Client: The target is a Talin-2-like protein.

Target sequence: MVTNVTSLLKTVKTVEDEAARGTRALEATIEAIKQEMRILSSMDPPEKRLPPEDLIRSTKPVTLLTAKAVAAGTSCRQDDIIAVANMSRKSVGDLIVTCKASAFGAESRETTERAMEVGRNTVAMYVELLVHVLSILQKPTHEGKQKLAHFSKRVATAVAELVQTAEAIK

Starting binder sequence: DDEEEEELTRKITRKALKFFEYAIEFQIAKERLERAKENGGEGEKELLEILKERYEEKKREFERAMEIYDRLLELYDRKKKKKRQ

This is the structural model for those sequences.
Amino acid sequence: MVTNVTSLLKTVKTVEDEAARGTRALEATIEAIKQEMRILSSMDPPEKRLPPEDLIRSTKPVTLLTAKAVAAGTSCRQDDIIAVANMSRKSVGDLIVTCKASAFGAESRETTERAMEVGRNTVAMYVELLVHVLSILQKPTHEGKQKLAHFSKRVATAVAELVQTAEAIK
Amino acid sequence: DDEEEEELTRKITRKALKFFEYAIEFQIAKERLERAKENGGEGEKELLEILKERYEEKKREFERAMEIYDRLLELYDRKKKKKRQ
């Protein structure tokens, strides 16, 4: 039996599966973060309260991940993309939960709502960065990779605003 | 006291932006070096040395920025802890 065509088709499928692993991981992560950030749109109380310094601390992993996401979008290496996706789920999830827990420590409902609004925007800017990385994986272009700096700057600006908002909590 | 906390928060904000900038530049320099090593042509030895030097420069800048930021976060934490007592 001559299996050269079958072996070639099997090799092509393996290459396609590996190229798609990063895309699938990133898509799943984006969707999971979008679902989790909904808690920042609800006035349901958190399970516990946390001080605003915890919220500020929770932004550091997001800063490091933003840099890693830019590098992953530049390299398009599947392992880098998968690592960014997995770490994003944890670090952004921690920020979401901490943001809500800290916001409910505020003395006024207005400050609580503002803190959650700024937290939602920070998460949204990070999601937009990941969506842009996804678009680069689907159609790599020099112009697309150049825009990584723009998206990363929007995350940085949002984080800076969140730090200032955390100070207003107490 | 409140004025000191506001000034500390403004300092943290400024250093967070610098931390972002240096973190991104370091990761890009790291990726360029790793890419050049994989492409490894002997005709690229001068480029490889330039990229190694830039990687080390950005690494030092990033580590210093992170240290400064971590110290500010620690100072903020101590002030808040003391105020609660």

Consultant: Every structure and binding effect discussed here is inferred by computation rather than measured.

Client: The first round is I12V, in the binder's first helix, where I12 only grazes target I56 and V163. I'm curious whether it is predicted to leave the target bound more firmly than the starting design does.

Consultant: No, far less firmly, by prediction. The variant has no reliably modelled placement on the target, and such faint original contacts don't explain why removing a methyl group costs so much. The starting design remains the parent, the best design so far.

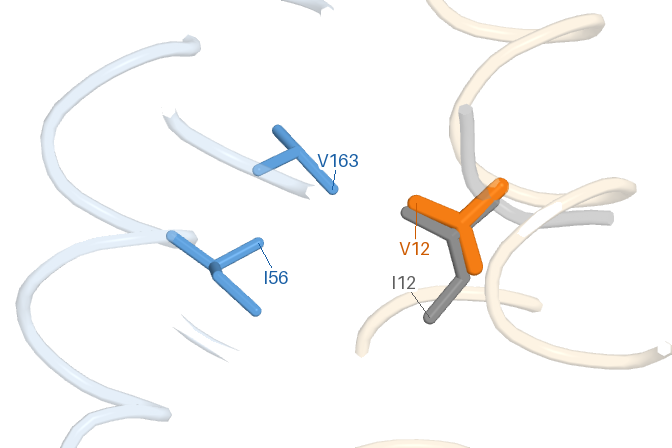
I12V beside target I56 and V163, with the old side chain gray, the new one orange and target residues blue. These views use one predicted model apiece and draw its polar contacts as dashes; the text goes by what most predictions agree on, which may be fewer bonds.

Client: Binder E38, in the first helix, forms a salt bridge with target R77. Is E38D expected to improve binding, or is it a liability?

Consultant: Neither; it's predicted to be about neutral, so the parent stays. The shorter aspartate keeps the bridge, which probably suffices. Binder R35 loses its hydrogen bond to the backbone of target S75, apparently at little cost.

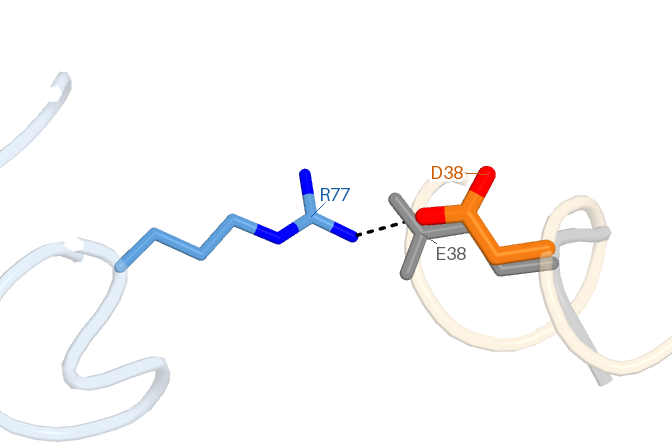
E38D with target R77.

Client: Binder I28, in the first helix, rests against target V70. Does I28K enhance predicted binding?

Consultant: No, it reduces predicted binding. Lysine finds no lasting partner and the binder's R35 hydrogen bond disappears, although binder T9 and Y76 gain hydrogen bonds to target E167. A long, charged side chain probably suits nonpolar V70 poorly in this pose.

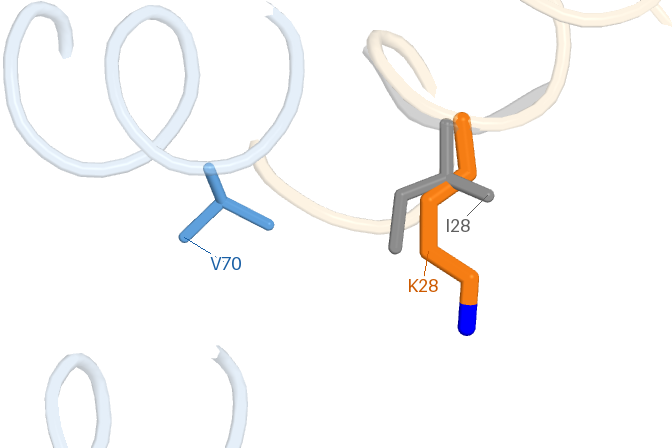
I28K with target V70.

Client: E38F puts an aromatic ring in place of the binder's salt-bridge partner for target R77. What's the computed verdict: tighter, looser, or the same?

Consultant: Much looser, as computed. Phenylalanine makes no stable contact. The binder's R35 hydrogen bond goes too, but E38D tolerates that, so the likelier cause is trading a charge pair for an unpartnered hydrophobic ring.

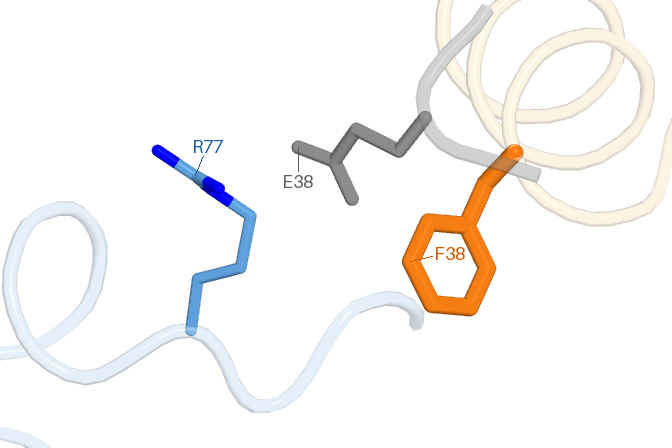
E38F with target R77.

Client: Binder T9, early in the first helix, lies against target E167. Would T9Y be expected to bind more weakly than the parent, or more strongly?

Consultant: Far more weakly, the prediction says. No dependable bound arrangement emerges, so there are no new contacts to interpret. Tyrosine may simply be too bulky here.

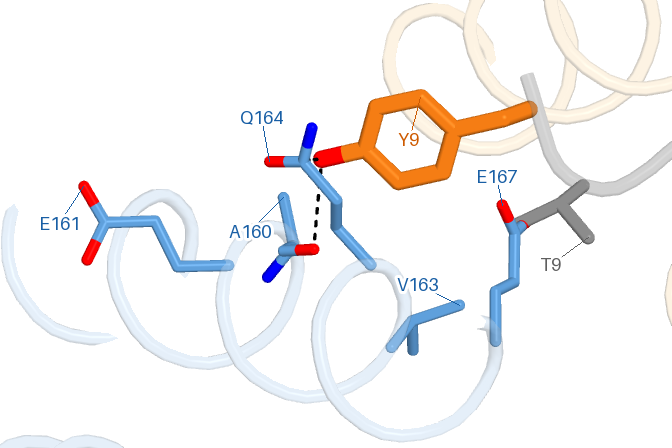
T9Y with target A160, V163, Q164 and E167.

Client: In the second helix, binder F62 contacts target L64. Tell me whether F62M leaves modelled binding better or worse than the parent's.

Consultant: Worse, as modelled. Methionine doesn't hold the L64 contact, and the binder's R35 hydrogen bond is lost. Binder Y69 gains a hydrogen bond to target T59 and contact with target K60, but these seemingly cannot replace the broad, rigid ring.

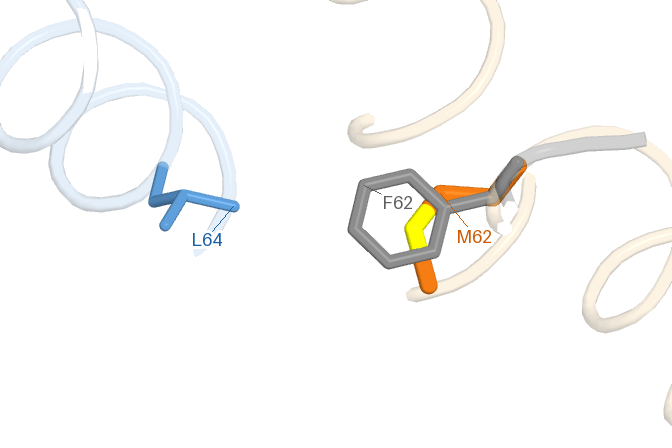
F62M with target L64.

Client: Binder L73, in the second helix, just brushes target I56 and R57. I'd appreciate your insight: is the target predicted to be held more firmly with L73H?

Consultant: Yes, more firmly in the prediction, and L73H joins the parent. Histidine settles against target I56 and K60, and the binder shifts. Binder E6, F19 and I24 gain contacts with target E167, A67 and A149, respectively, while binder F19 leaves target K60 and binder F20 leaves target V155 and V159. A flat, polar ring plausibly suits this partly greasy, partly charged patch, though the shift may contribute too.

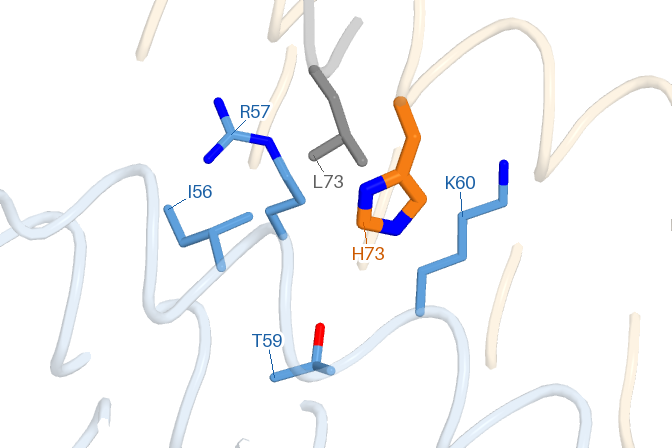
L73H with target I56, R57, T59 and K60.

Client: Binder A16, in the first helix, lightly touches target T63. Is A16K a predicted improvement or a liability?

Consultant: It's a severe predicted liability, with no trustworthy placement of the binder. Alanine probably sits where the helices approach closely, leaving little room for a long, charged side chain.

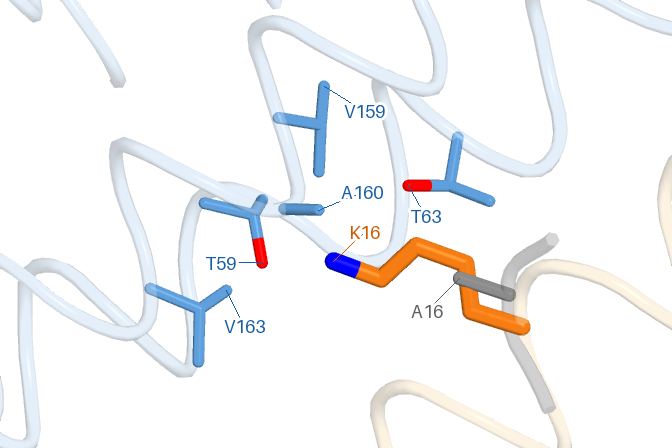
A16K laid onto the parent's pose, with target T59, T63, V159, A160 and V163.

Client: In the current parent, first-helix I28 no longer has a steady target contact. Does I28N enhance computed binding?

Consultant: Yes, it enhances computed binding, and I28N is carried forward alongside L73H. Asparagine has no steady partner either, so contacts don't explain the gain. A small, neutral, polar residue may suit a position that is now unpacked, whereas I28K adds a charge to a pose where isoleucine still meets target V70.

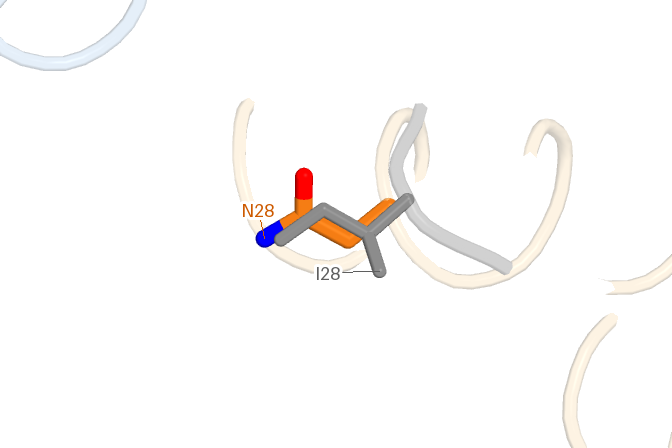
I28N, with no target residue close enough to be drawn.

Client: Binder Y69, in the second helix, lies across target K60, T63 and L64 and hydrogen-bonds to T63. Give a predicted verdict on Y69F: tighter, looser, or the same?

Consultant: Far looser, by prediction. The ring keeps the same neighbours but loses its hydroxyl and the hydrogen bond. This suggests that a wholly nonpolar ring is a poor match beside target T63.

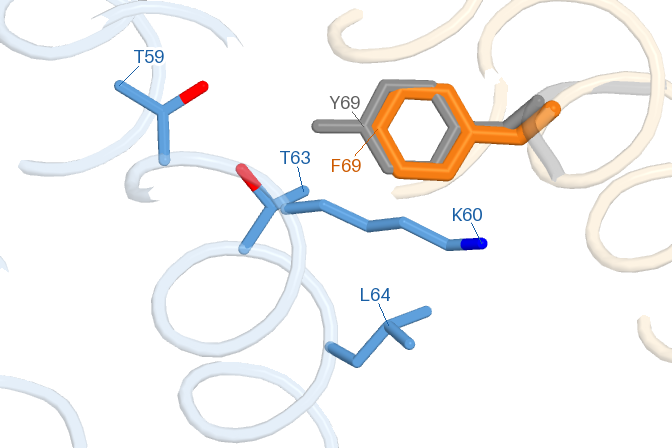
Y69F with target T59, K60, T63 and L64.

Client: A16P replaces the binder's first-helix alanine that skims target T63. Would you expect weaker binding than the parent's, or stronger?

Consultant: Much weaker is the expectation, despite added contacts. Proline presses on T63, while binder F20 and Y76 reach target S152 and E167, respectively. Proline lacks the backbone hydrogen a helix needs, so distortion may outweigh those gains. Both replacements here point to a need for a small, helix-friendly residue.

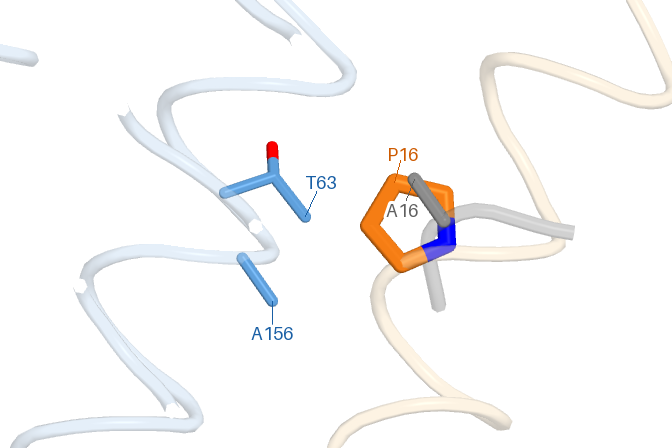
A16P with target T63 and A156.

Client: Binder F20, midway along the first helix, sits against target T63, T66 and A156. Tell me whether F20I leaves predicted binding better or worse.

Consultant: Better, as predicted, so F20I enters the parent. Isoleucine keeps target T66 and A156, gives up T63, and adds A67 and S152. Binder A23 now meets target A67, binder I24 trades target V70 for K153, and binder E31 forms a salt bridge with target K145. The smaller hydrophobic side chain may let the helix seat more snugly.

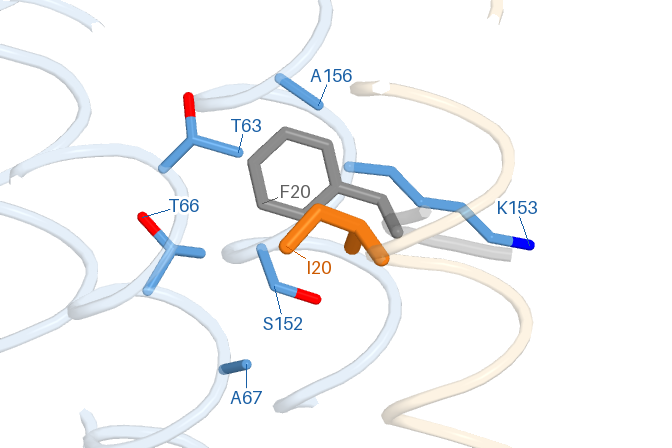
F20I with target T63, T66, A67, S152 and A156.

Client: Binder T13, in the first helix, touches target A160. I'm curious whether T13R gives a firmer modelled hold than the parent's.

Consultant: No, the modelled hold is about as firm, and the parent stays. Arginine keeps A160, reaches target V163 and Q164, and hydrogen-bonds to Q164. Elsewhere, binder T9 gains a hydrogen bond to target E167, while binder E6 loses contact with E167 and binder Y69 with target L64. These and other changes may cancel out.

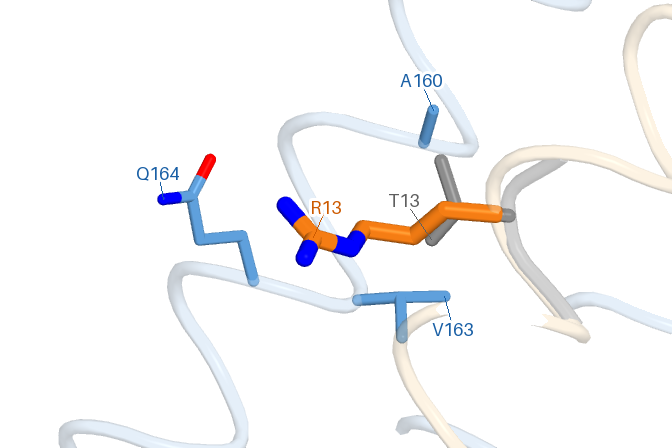
T13R with target A160, V163 and Q164.

Client: Y69H replaces the binder's second-helix tyrosine, which covers target K60, T63 and L64 and hydrogen-bonds to T63. Does it improve predicted binding, or is it a liability?

Consultant: Neither; it's roughly neutral in the prediction and isn't kept. Histidine retains K60 and T63, without the L64 contact or the hydrogen bond. That bond alone therefore seems unable to explain Y69F; having some polarity in the ring may matter more.

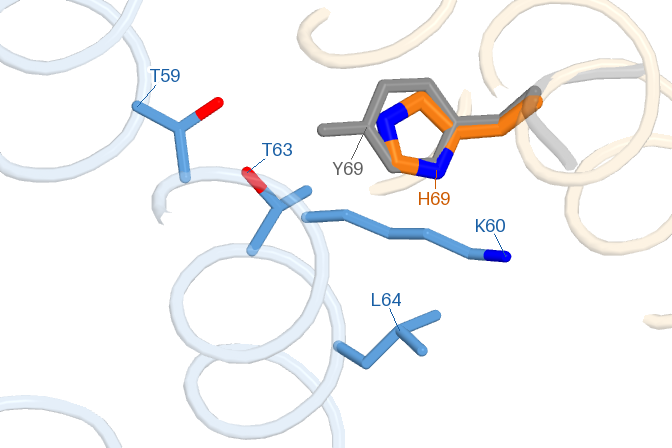
Y69H with target T59, K60, T63 and L64.

Client: Binder R35, late in the first helix, now makes only glancing contact with target H142. Does R35K enhance computed binding?

Consultant: No, computed binding is essentially unaltered, and the parent stands. Lysine brushes H142 just as lightly, so exchanging positive side chains at this edge probably matters little.

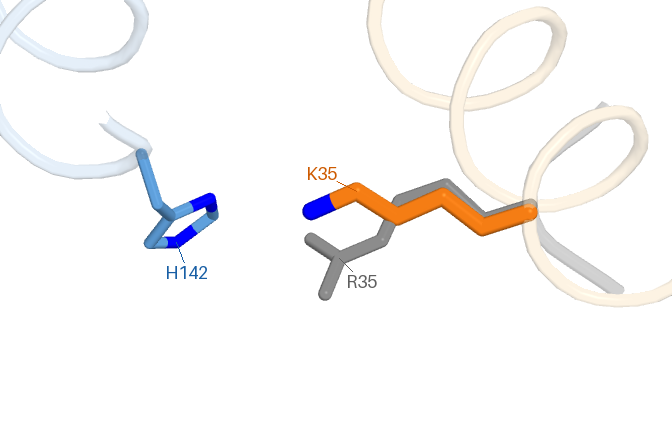
R35K with target H142.

Client: Which design comes out best overall?

Consultant: The one carrying F20I/I28N/L73H, which has a confidently modelled interface and is predicted to bind far better than the start.

Its sequence: DDEEEEELTRKITRKALKFIEYAIEFQNAKERLERAKENGGEGEKELLEILKERYEEKKREFERAMEIYDRLHELYDRKKKKKRQ

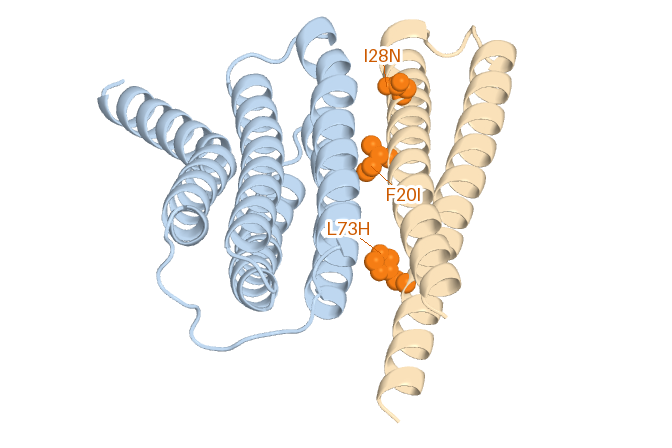
The whole final complex, with the target pale blue, the binder pale orange and the side chains of F20I/I28N/L73H as orange spheres.

Client: What does this target want from a binder?

Consultant: The predictions favor a nonpolar face on the binder's first helix, where L17, F19, I20, A23 and I24 cover the target's helices around T63 to A67 and A149 to A156. Isoleucine suits position 20 better than phenylalanine. On the second helix, they favor phenylalanine at 62 and rings with some polarity near target K60: tyrosine or histidine at 69, and histidine at 73.

Modelled salt bridges surround this core, pairing binder E31, D70, D77 and R84 with target K145, K60, R57 and E53, respectively, though no round tests them directly. At the edge, the predictions favor asparagine at binder position 28 once it is unpacked and, at least in the starting pose, an acidic residue at 38.

In the binder, they argue against a bulky ring at 9, shortening I12, lysine or proline at 16, lysine at 28, and phenylalanine at 38 or 69. Lightly touching positions can be unforgiving, and extra contacts alone don't ensure better predicted binding.